# Side-chain swaps in a minibinder against a phage protein

The target is a phage protein from Betaproteobacteria.

Target sequence: MLITFHSKATAEVLMRTSDAAPLLQLIGKLDSDHIPEQGVFTPEQLPAAIAALEAAIARQSAPADDEDHPDKEPVHPVDREVSLQQRAYPLLDMMRQSLAARASLTWSVSRGW

Starting binder sequence: MMMRLRRLERELARGIPGARVRFRLDPYYLWIYILAPRRGRQIIVFPRAPSERRFLNDVEEVVDDVIRLLN

Predicted complex (target, then binder):
């Protein structure tokens, strides 16, 4: 099942709903793990949405390696796991460009049937 | 692997008449860039998975879904 993000400021960005759901939850667009079939970030909503993702990225990227111990020993349990910063980047970039253009960012979920 | 990804790239390009398609693989993602004649530009962002076989099977499924969506 795919979700399509649309903005007149950017190319359309598509991802699997399973990849998008954690991001939308961090922004506060989900009441549960269910993604609404349609949604919107108005230009007025984009600053708060961007700030929410940036804050979550900062919180997750800082917990051990950046702040407490800048040690050379890697203690990360899974080296190949994609960070929140990397997972969020495509949507965050799209939101930033949409805000700069004062464009709405919308999404729709395609049903697999 | 790269041979299967190149096959899927060609399959996607054939499935959307007139489209230009490029796959770009980095450590975190497969990026699929599409310039479709009626839809304009799309970027599909697909995170990598630890299992190469599962990743490639999932990419194949996404390619099929995108062909249906953009046609």
């Amino acid at each position: 099942m795919l979700i399509t993000f649309h903005s007149k400021a950017t190319a359309e960005v598509l991802m699997r709903t399973s990849d998008a759901a954690p991001l939308l939850q961090l922004i506060g667009k989900l009441d549960s793990d269910h993604i609404p079939e349609q949604g919107v970030f108005t230009p007025e909503q984009l600053p708060a949405a961007i700030a929410a993702l940036e804050a979550a990225i900062a919180r997750q990227s800082a917990p051990a390696d950046d702040e407490d111990h800048p040690d050379k020993e890697p203690v990360h349990p899974v080296d190949r796991e994609v960070s929140l910063q990397q997972r969020a980047y495509p949507l965050l970039d799209m939101m930033r460009q949409s805000l700069a253009a004062r464009a709405s960012l919308t999404w729709s979920v395609s049903r697999g049937w | 692997m790269m041979m299967r990804l190149r096959r899927l790239e060609r399959e996607l390009a054939r499935g959307i008449p007139g489209a230009r398609v490029r796959f770009r693989l980095d450590p975190y993602y497969l990026w699929i860039y599409i310039l479709a004649p009626r839809r304009g530009r799309q970027i599909i962002v697909f995170p990598r998975a630890p299992s190469e076989r599962r990743f490639l099977n999932d990419v194949e499924e996404v390619v099929d879904d995108v062909i249906r969506l953009l046609n």

Every structure here is modeled, so read each effect on binding as a prediction, not a measurement.

## Trial 1: Binder position 45

Does proline in place of Val45 improve the binder's affinity? Yes, predicted affinity improves greatly.

In the binder's third strand, Val45 makes a backbone hydrogen bond with target Leu14 and touches target Pro90. Proline, which has no backbone NH, gives up that bond but keeps Pro90 and adds target Val13. Binder Leu69 also comes to rest against target Leu14. The ring may fit this nonpolar spot well enough to outweigh the lost bond. This variant becomes the parent, the best design so far, on which further swaps are made.

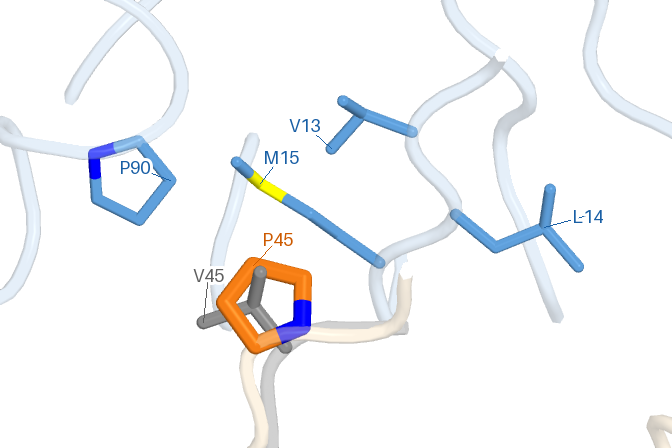
Proline (orange) in place of binder Val45 (gray), with target Val13, Leu14, Met15 and Pro90 in blue. Dashes in these pictures mark polar contacts in a single prediction; a bond that most other predictions lack is treated as absent in the text.

## Trial 2: Binder position 47

What is the net effect of threonine in place of Pro47? A net loss in predicted binding.

Pro47, further along the same strand, lies against Asp19 in a target helix. Threonine only grazes target Asp19, Val82 and Arg87. Proline's rigid ring probably holds a contact that the more flexible threonine cannot, and the parent keeps it.

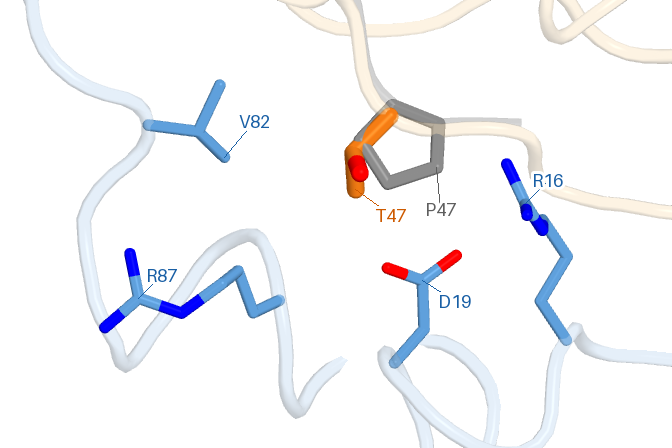
Threonine in place of binder Pro47, with target Arg16, Asp19, Val82 and Arg87.

## Trial 3: Binder position 69

Consider valine in place of Leu69. Does it raise, lower or preserve binding? It roughly preserves it in the model.

From the binder's second helix, Leu69 reaches Leu2 and Leu14 on the target's strands. The shorter valine reaches only Leu2, which suggests that the Leu14 contact is dispensable here. The parent is unchanged.

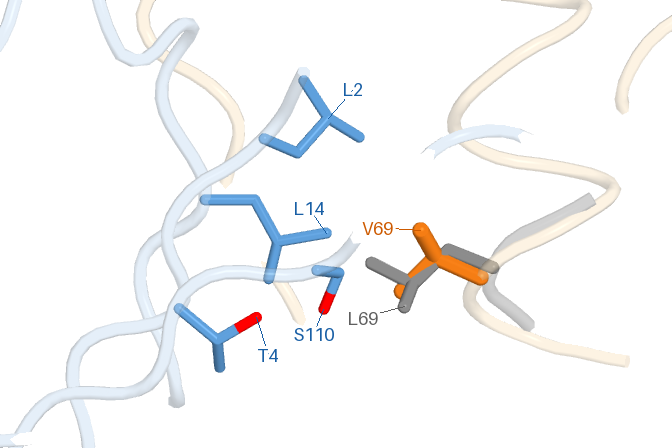
Valine in place of binder Leu69, with target Leu2, Thr4, Leu14 and Ser110.

## Trial 4: Binder position 49

Is threonine in place of Ala49 expected to enhance or reduce affinity? It is expected to do neither.

This position sits in a binder loop, and neither residue makes lasting contact with the target, so the added methyl and hydroxyl seem to have nothing to engage. Alanine stays.

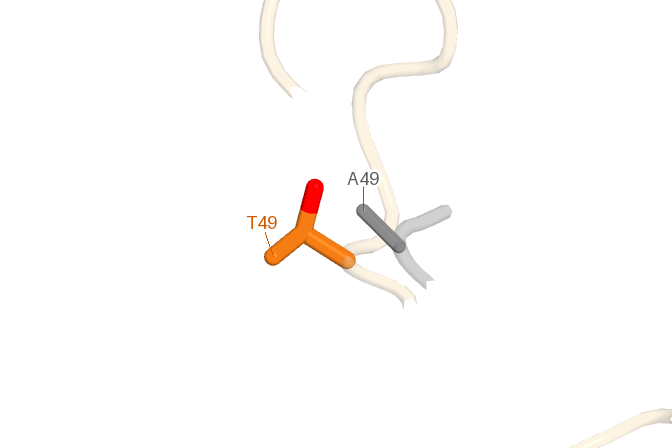
Threonine in place of binder Ala49, with no target residue near enough to show.

## Trial 5: Binder position 28

Does glutamine in place of Tyr28 enhance binding? No, it reduces predicted binding.

Tyr28, in a binder loop, leans on target Gln86. Glutamine touches both Gln86 and target Val82, but binder Trp31 loses its contact with target Tyr89. The aromatic ring may help seat this part of the binder against the target's helix, in a way that an extra local contact cannot replace. The parent keeps tyrosine.

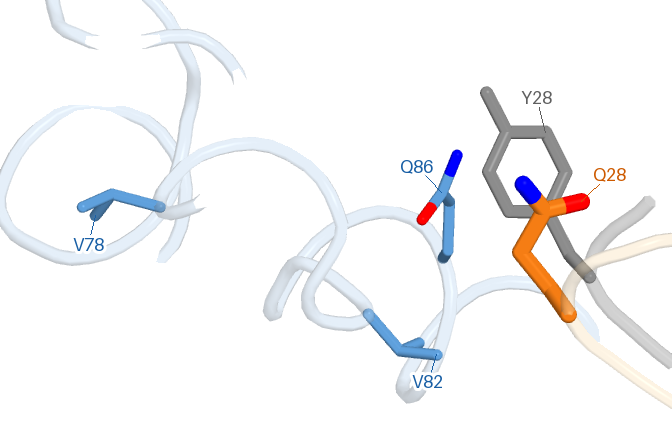
Glutamine in place of binder Tyr28, with target Val78, Val82 and Gln86.

## Trial 6: Binder positions 47 and 69

Would asparagine in place of Pro47, together with phenylalanine in place of Leu69, tighten or loosen the grip? The pair is predicted to loosen it sharply.

In the parent, Pro47 meets target Asp19, and Leu69 meets target Leu2 and Leu14. The variant cannot be placed reliably on the target, so there are no new contacts to interpret, and this trial alone cannot divide the blame. Neither swap is kept.

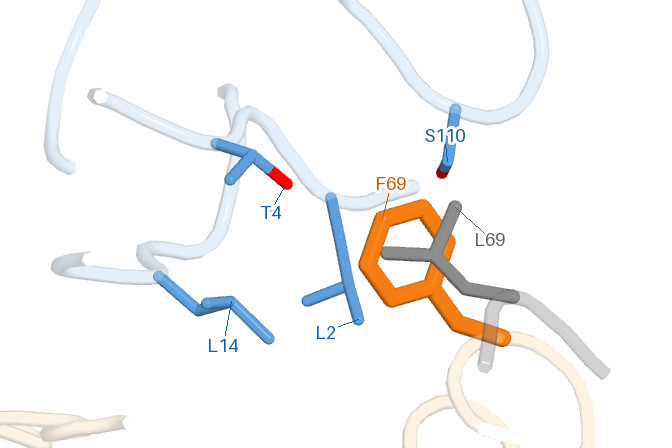
Phenylalanine in place of binder Leu69, with target Leu2, Thr4, Leu14 and Ser110.

## Trial 7: Binder position 69

Does phenylalanine in place of Leu69, on its own, improve affinity? No, computed affinity drops.

The ring keeps target Leu14 and reaches target Ser110, but loses target Leu2. It may be too bulky to settle where leucine and valine fit. The drop is smaller than in trial 6, suggesting that asparagine at binder position 47 adds to the damage there. Leucine stays.

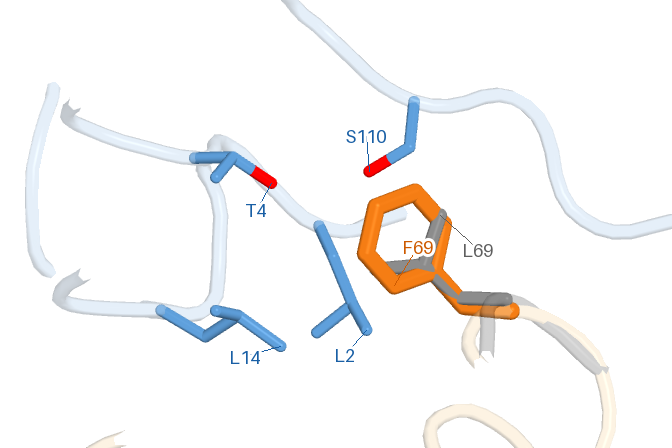
Phenylalanine in place of binder Leu69, beside target Leu2, Thr4, Leu14 and Ser110.

## Trial 8: Binder positions 44 and 65

What is the net effect of lysine in place of Ile44 and tyrosine in place of Asp65? A large net loss in predicted binding.

In the parent, Ile44 in the third strand rests on target Leu14, and Asp65 in the second helix on target Leu2. The variant yields no trustworthy bound arrangement. A charge beside Leu14 or a large ring beside Leu2 could be responsible, but neither is tested alone. Both swaps are dropped.

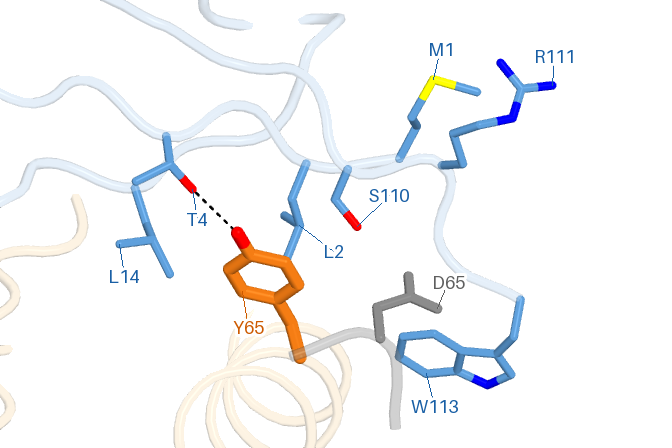
Tyrosine in place of binder Asp65, with target Met1, Leu2, Thr4, Leu14, Ser110, Arg111 and Trp113.

## Trial 9: Binder position 46

Consider tryptophan in place of Phe46. Does it raise, lower or preserve binding? It lowers modeled binding greatly.

Phe46, in the third strand, lies against target Arg16. Tryptophan keeps that contact and adds target Leu2, yet binder Pro47 parts from target Asp19 and binder Leu69 from target Leu14. The larger ring system plausibly acts as a wedge, gaining a contact at the expense of others. The parent stands.

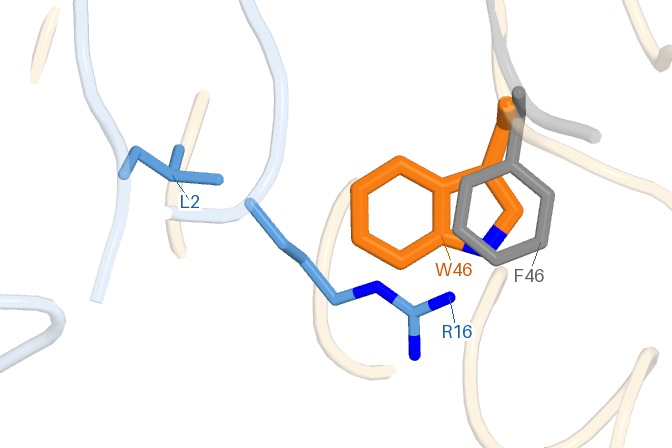
Tryptophan in place of binder Phe46, with target Leu2 and Arg16.

## Trial 10: Binder positions 44 and 46

Are valine in place of Ile44 and leucine in place of Phe46 expected to enhance or reduce affinity? Together, they are expected to enhance it.

The partners stay the same: position 44 touches target Leu14, and position 46 touches target Arg16. The contacts therefore do not explain the gain. Smaller nonpolar side chains may let the strand sit more comfortably, which would fit the tryptophan result, though neither swap can be credited alone. Both enter the new parent, alongside Pro45.

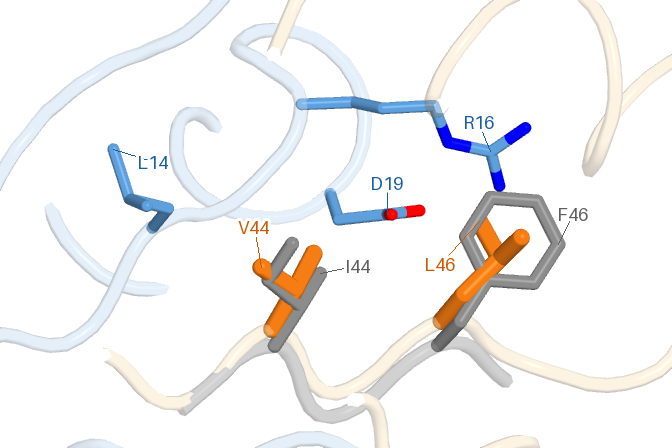
Valine in place of binder Ile44 and leucine in place of binder Phe46, with target Leu14, Arg16 and Asp19.

## Trial 11: Binder position 68

Does histidine in place of Arg68 enhance binding? No, predicted binding is essentially unaltered.

Arg68, in the second helix, has no stable partner on the target. Histidine meets Trp113, the last residue of the target sequence. Chain ends are often mobile, which may be why this contact brings no evident benefit. Arginine stays.

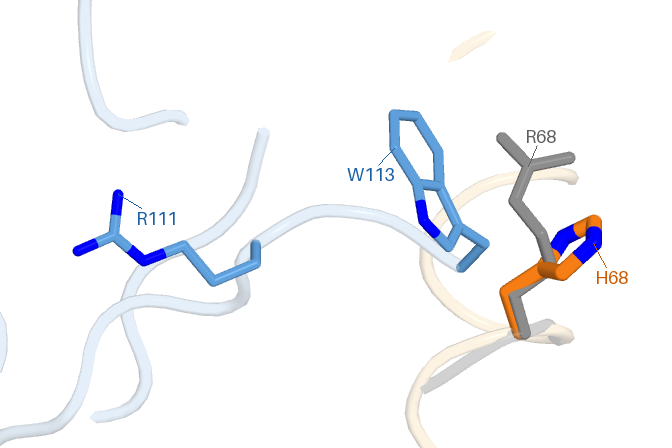
Histidine in place of binder Arg68, with target Arg111 and Trp113.

## Trial 12: Binder positions 58 and 69

Would tyrosine in place of Asp58, with glutamine in place of Leu69, tighten or loosen the grip? Loosen it, according to the model.

Asp58, in the second helix, forms a salt bridge with target Arg16. Tyrosine instead lies against that arginine and hydrogen-bonds to target Asp19. Glutamine at 69 keeps leucine's contacts with target Leu2 and Ser110, loses target Leu14, and hydrogen-bonds to target Thr4 and Ser110.

The changes spread. Binder Glu61 and Asp65 form salt bridges with target Arg16, and binder Pro47 reaches target Val82. Meanwhile, binder Trp31, Pro45 and Leu46 lose touch with target Tyr89, Met15 and Arg16, respectively. The new polar bonds apparently fail to repay the lost packing, though each swap's share is unknown. Neither is kept.

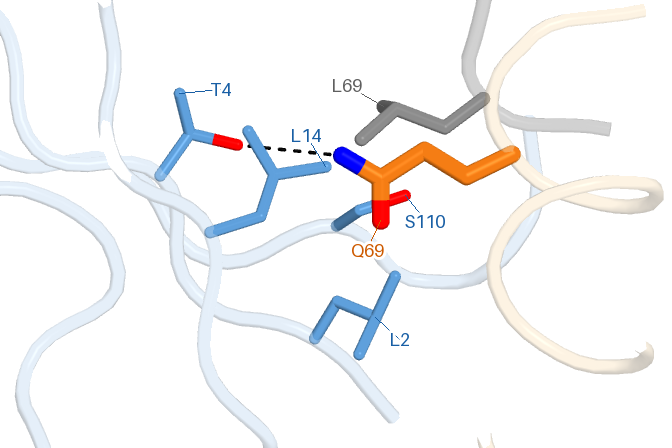
Glutamine in place of binder Leu69, with target Leu2, Thr4, Leu14 and Ser110.

## Trial 13: Binder position 68

Can tyrosine in place of Arg68 improve affinity? No, predicted affinity holds about steady.

Like histidine, tyrosine touches target Trp113 where arginine has no lasting contact. Two different rings now give the same result, suggesting that this contact is worth little. The parent is unchanged.

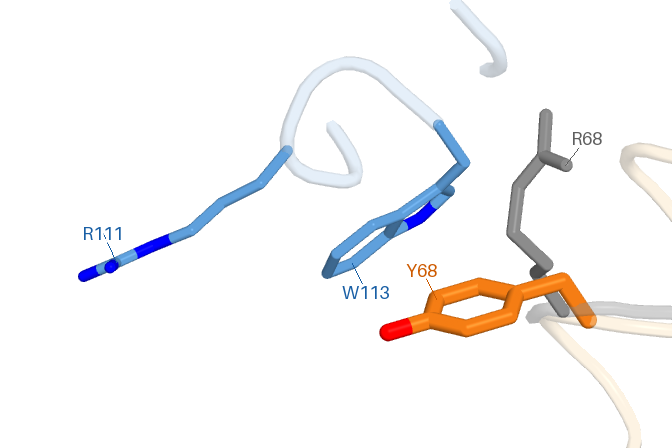
Tyrosine in place of binder Arg68, with target Arg111 and Trp113.

## Trial 14: Binder positions 29 and 62

What is the net effect of aspartate in place of Tyr29 and arginine in place of Val62? A large net loss in computed binding.

In the parent's second strand, Tyr29 lies against target Gln86 and Pro90 and hydrogen-bonds to the Gln86 backbone. Val62, in the second helix, touches target Arg16. The model finds no dependable placement for the variant. Aspartate removes an aromatic surface, and arginine could bring like charges together, so either or both may be at fault. The parent stands.

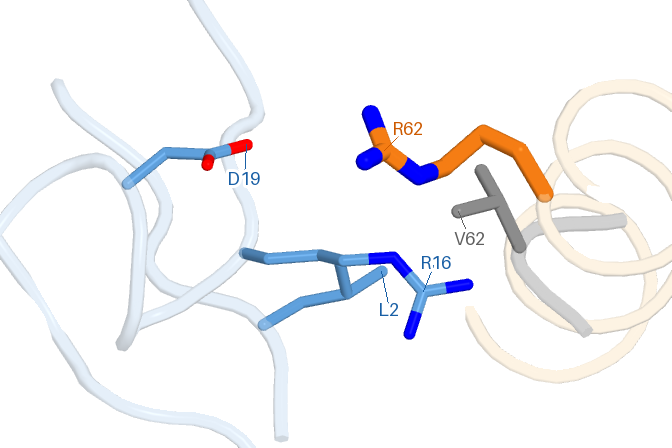
Arginine in place of binder Val62, with target Leu2, Arg16 and Asp19.

## Trial 15: Binder position 69

Consider threonine in place of Leu69. Does it raise, lower or preserve binding? It is predicted to leave binding about the same.

Leucine's contacts with target Leu2, Leu14 and Ser110 give way to a hydrogen bond with Ser110. That bond may offset the lost packing or, as valine suggests, the packing may matter little. Leucine stays.

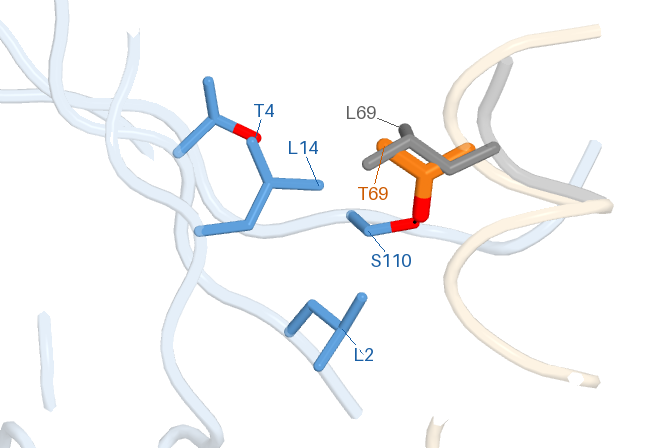
Threonine in place of binder Leu69, with target Leu2, Thr4, Leu14 and Ser110.

## Trial 16: Binder position 29

Is phenylalanine in place of Tyr29 expected to enhance or reduce affinity? It is expected to enhance it.

Removing the hydroxyl removes the hydrogen bond to the backbone of target Gln86, while the ring still rests on target Gln86 and Pro90. The contacts alone do not account for the gain. One possibility is that stripping water from the hydroxyl costs more than its bond returns. The swap is kept.

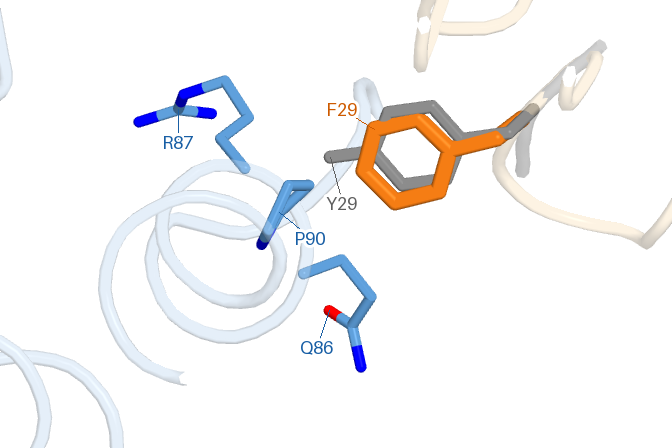
Phenylalanine in place of binder Tyr29, with target Gln86, Arg87 and Pro90.

## What this target wants from a binder

The best design is the variant from trial 16, carrying Phe29, Val44, Pro45 and Leu46. Its interface is modeled with confidence, and its predicted binding is far better than that of the starting binder.

Final binder sequence: MMMRLRRLERELARGIPGARVRFRLDPYFLWIYILAPRRGRQIVPLPRAPSERRFLNDVEEVVDDVIRLLN

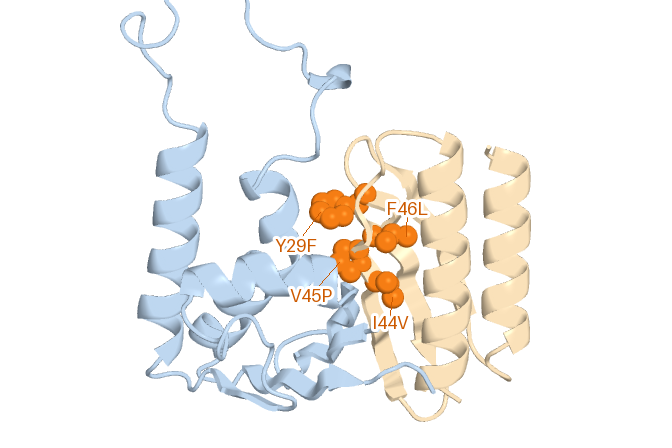
The whole final complex, with the target pale blue, the binder pale orange and the side chains that differ from the start as orange spheres.

The predictions favor a binder whose third strand pairs with a target strand, through backbone hydrogen bonds from binder Arg41 to target Glu12 and from binder Ile43 to target Glu12 and Leu14. Further along, they favor compact nonpolar residues: valine at 44 and leucine at 46 as a pair, proline at 45 against target Val13, Met15 and Pro90, and proline at 47 against target Asp19.

Facing target Gln86, Tyr89 and Pro90, the favored design presents aromatic rings: Tyr28, Phe29 and Trp31, the last of which is never varied. Its second helix keeps acidic Asp58 and small, nonpolar Val62 beside target Arg16, although the evidence for both comes only from paired swaps. Binder position 69 accepts leucine, valine or threonine, while positions 49 and 68 are indifferent to the swaps tried.

The predictions disfavor bulk in the form of tryptophan at binder position 46 or phenylalanine at 69, as well as threonine at 47 and glutamine at 28. They also advise caution with the paired swaps that put new charges at 29, 44 or 62. Above all, they favor preserving the fit of the whole interface over adding a contact or hydrogen bond that disturbs packing elsewhere.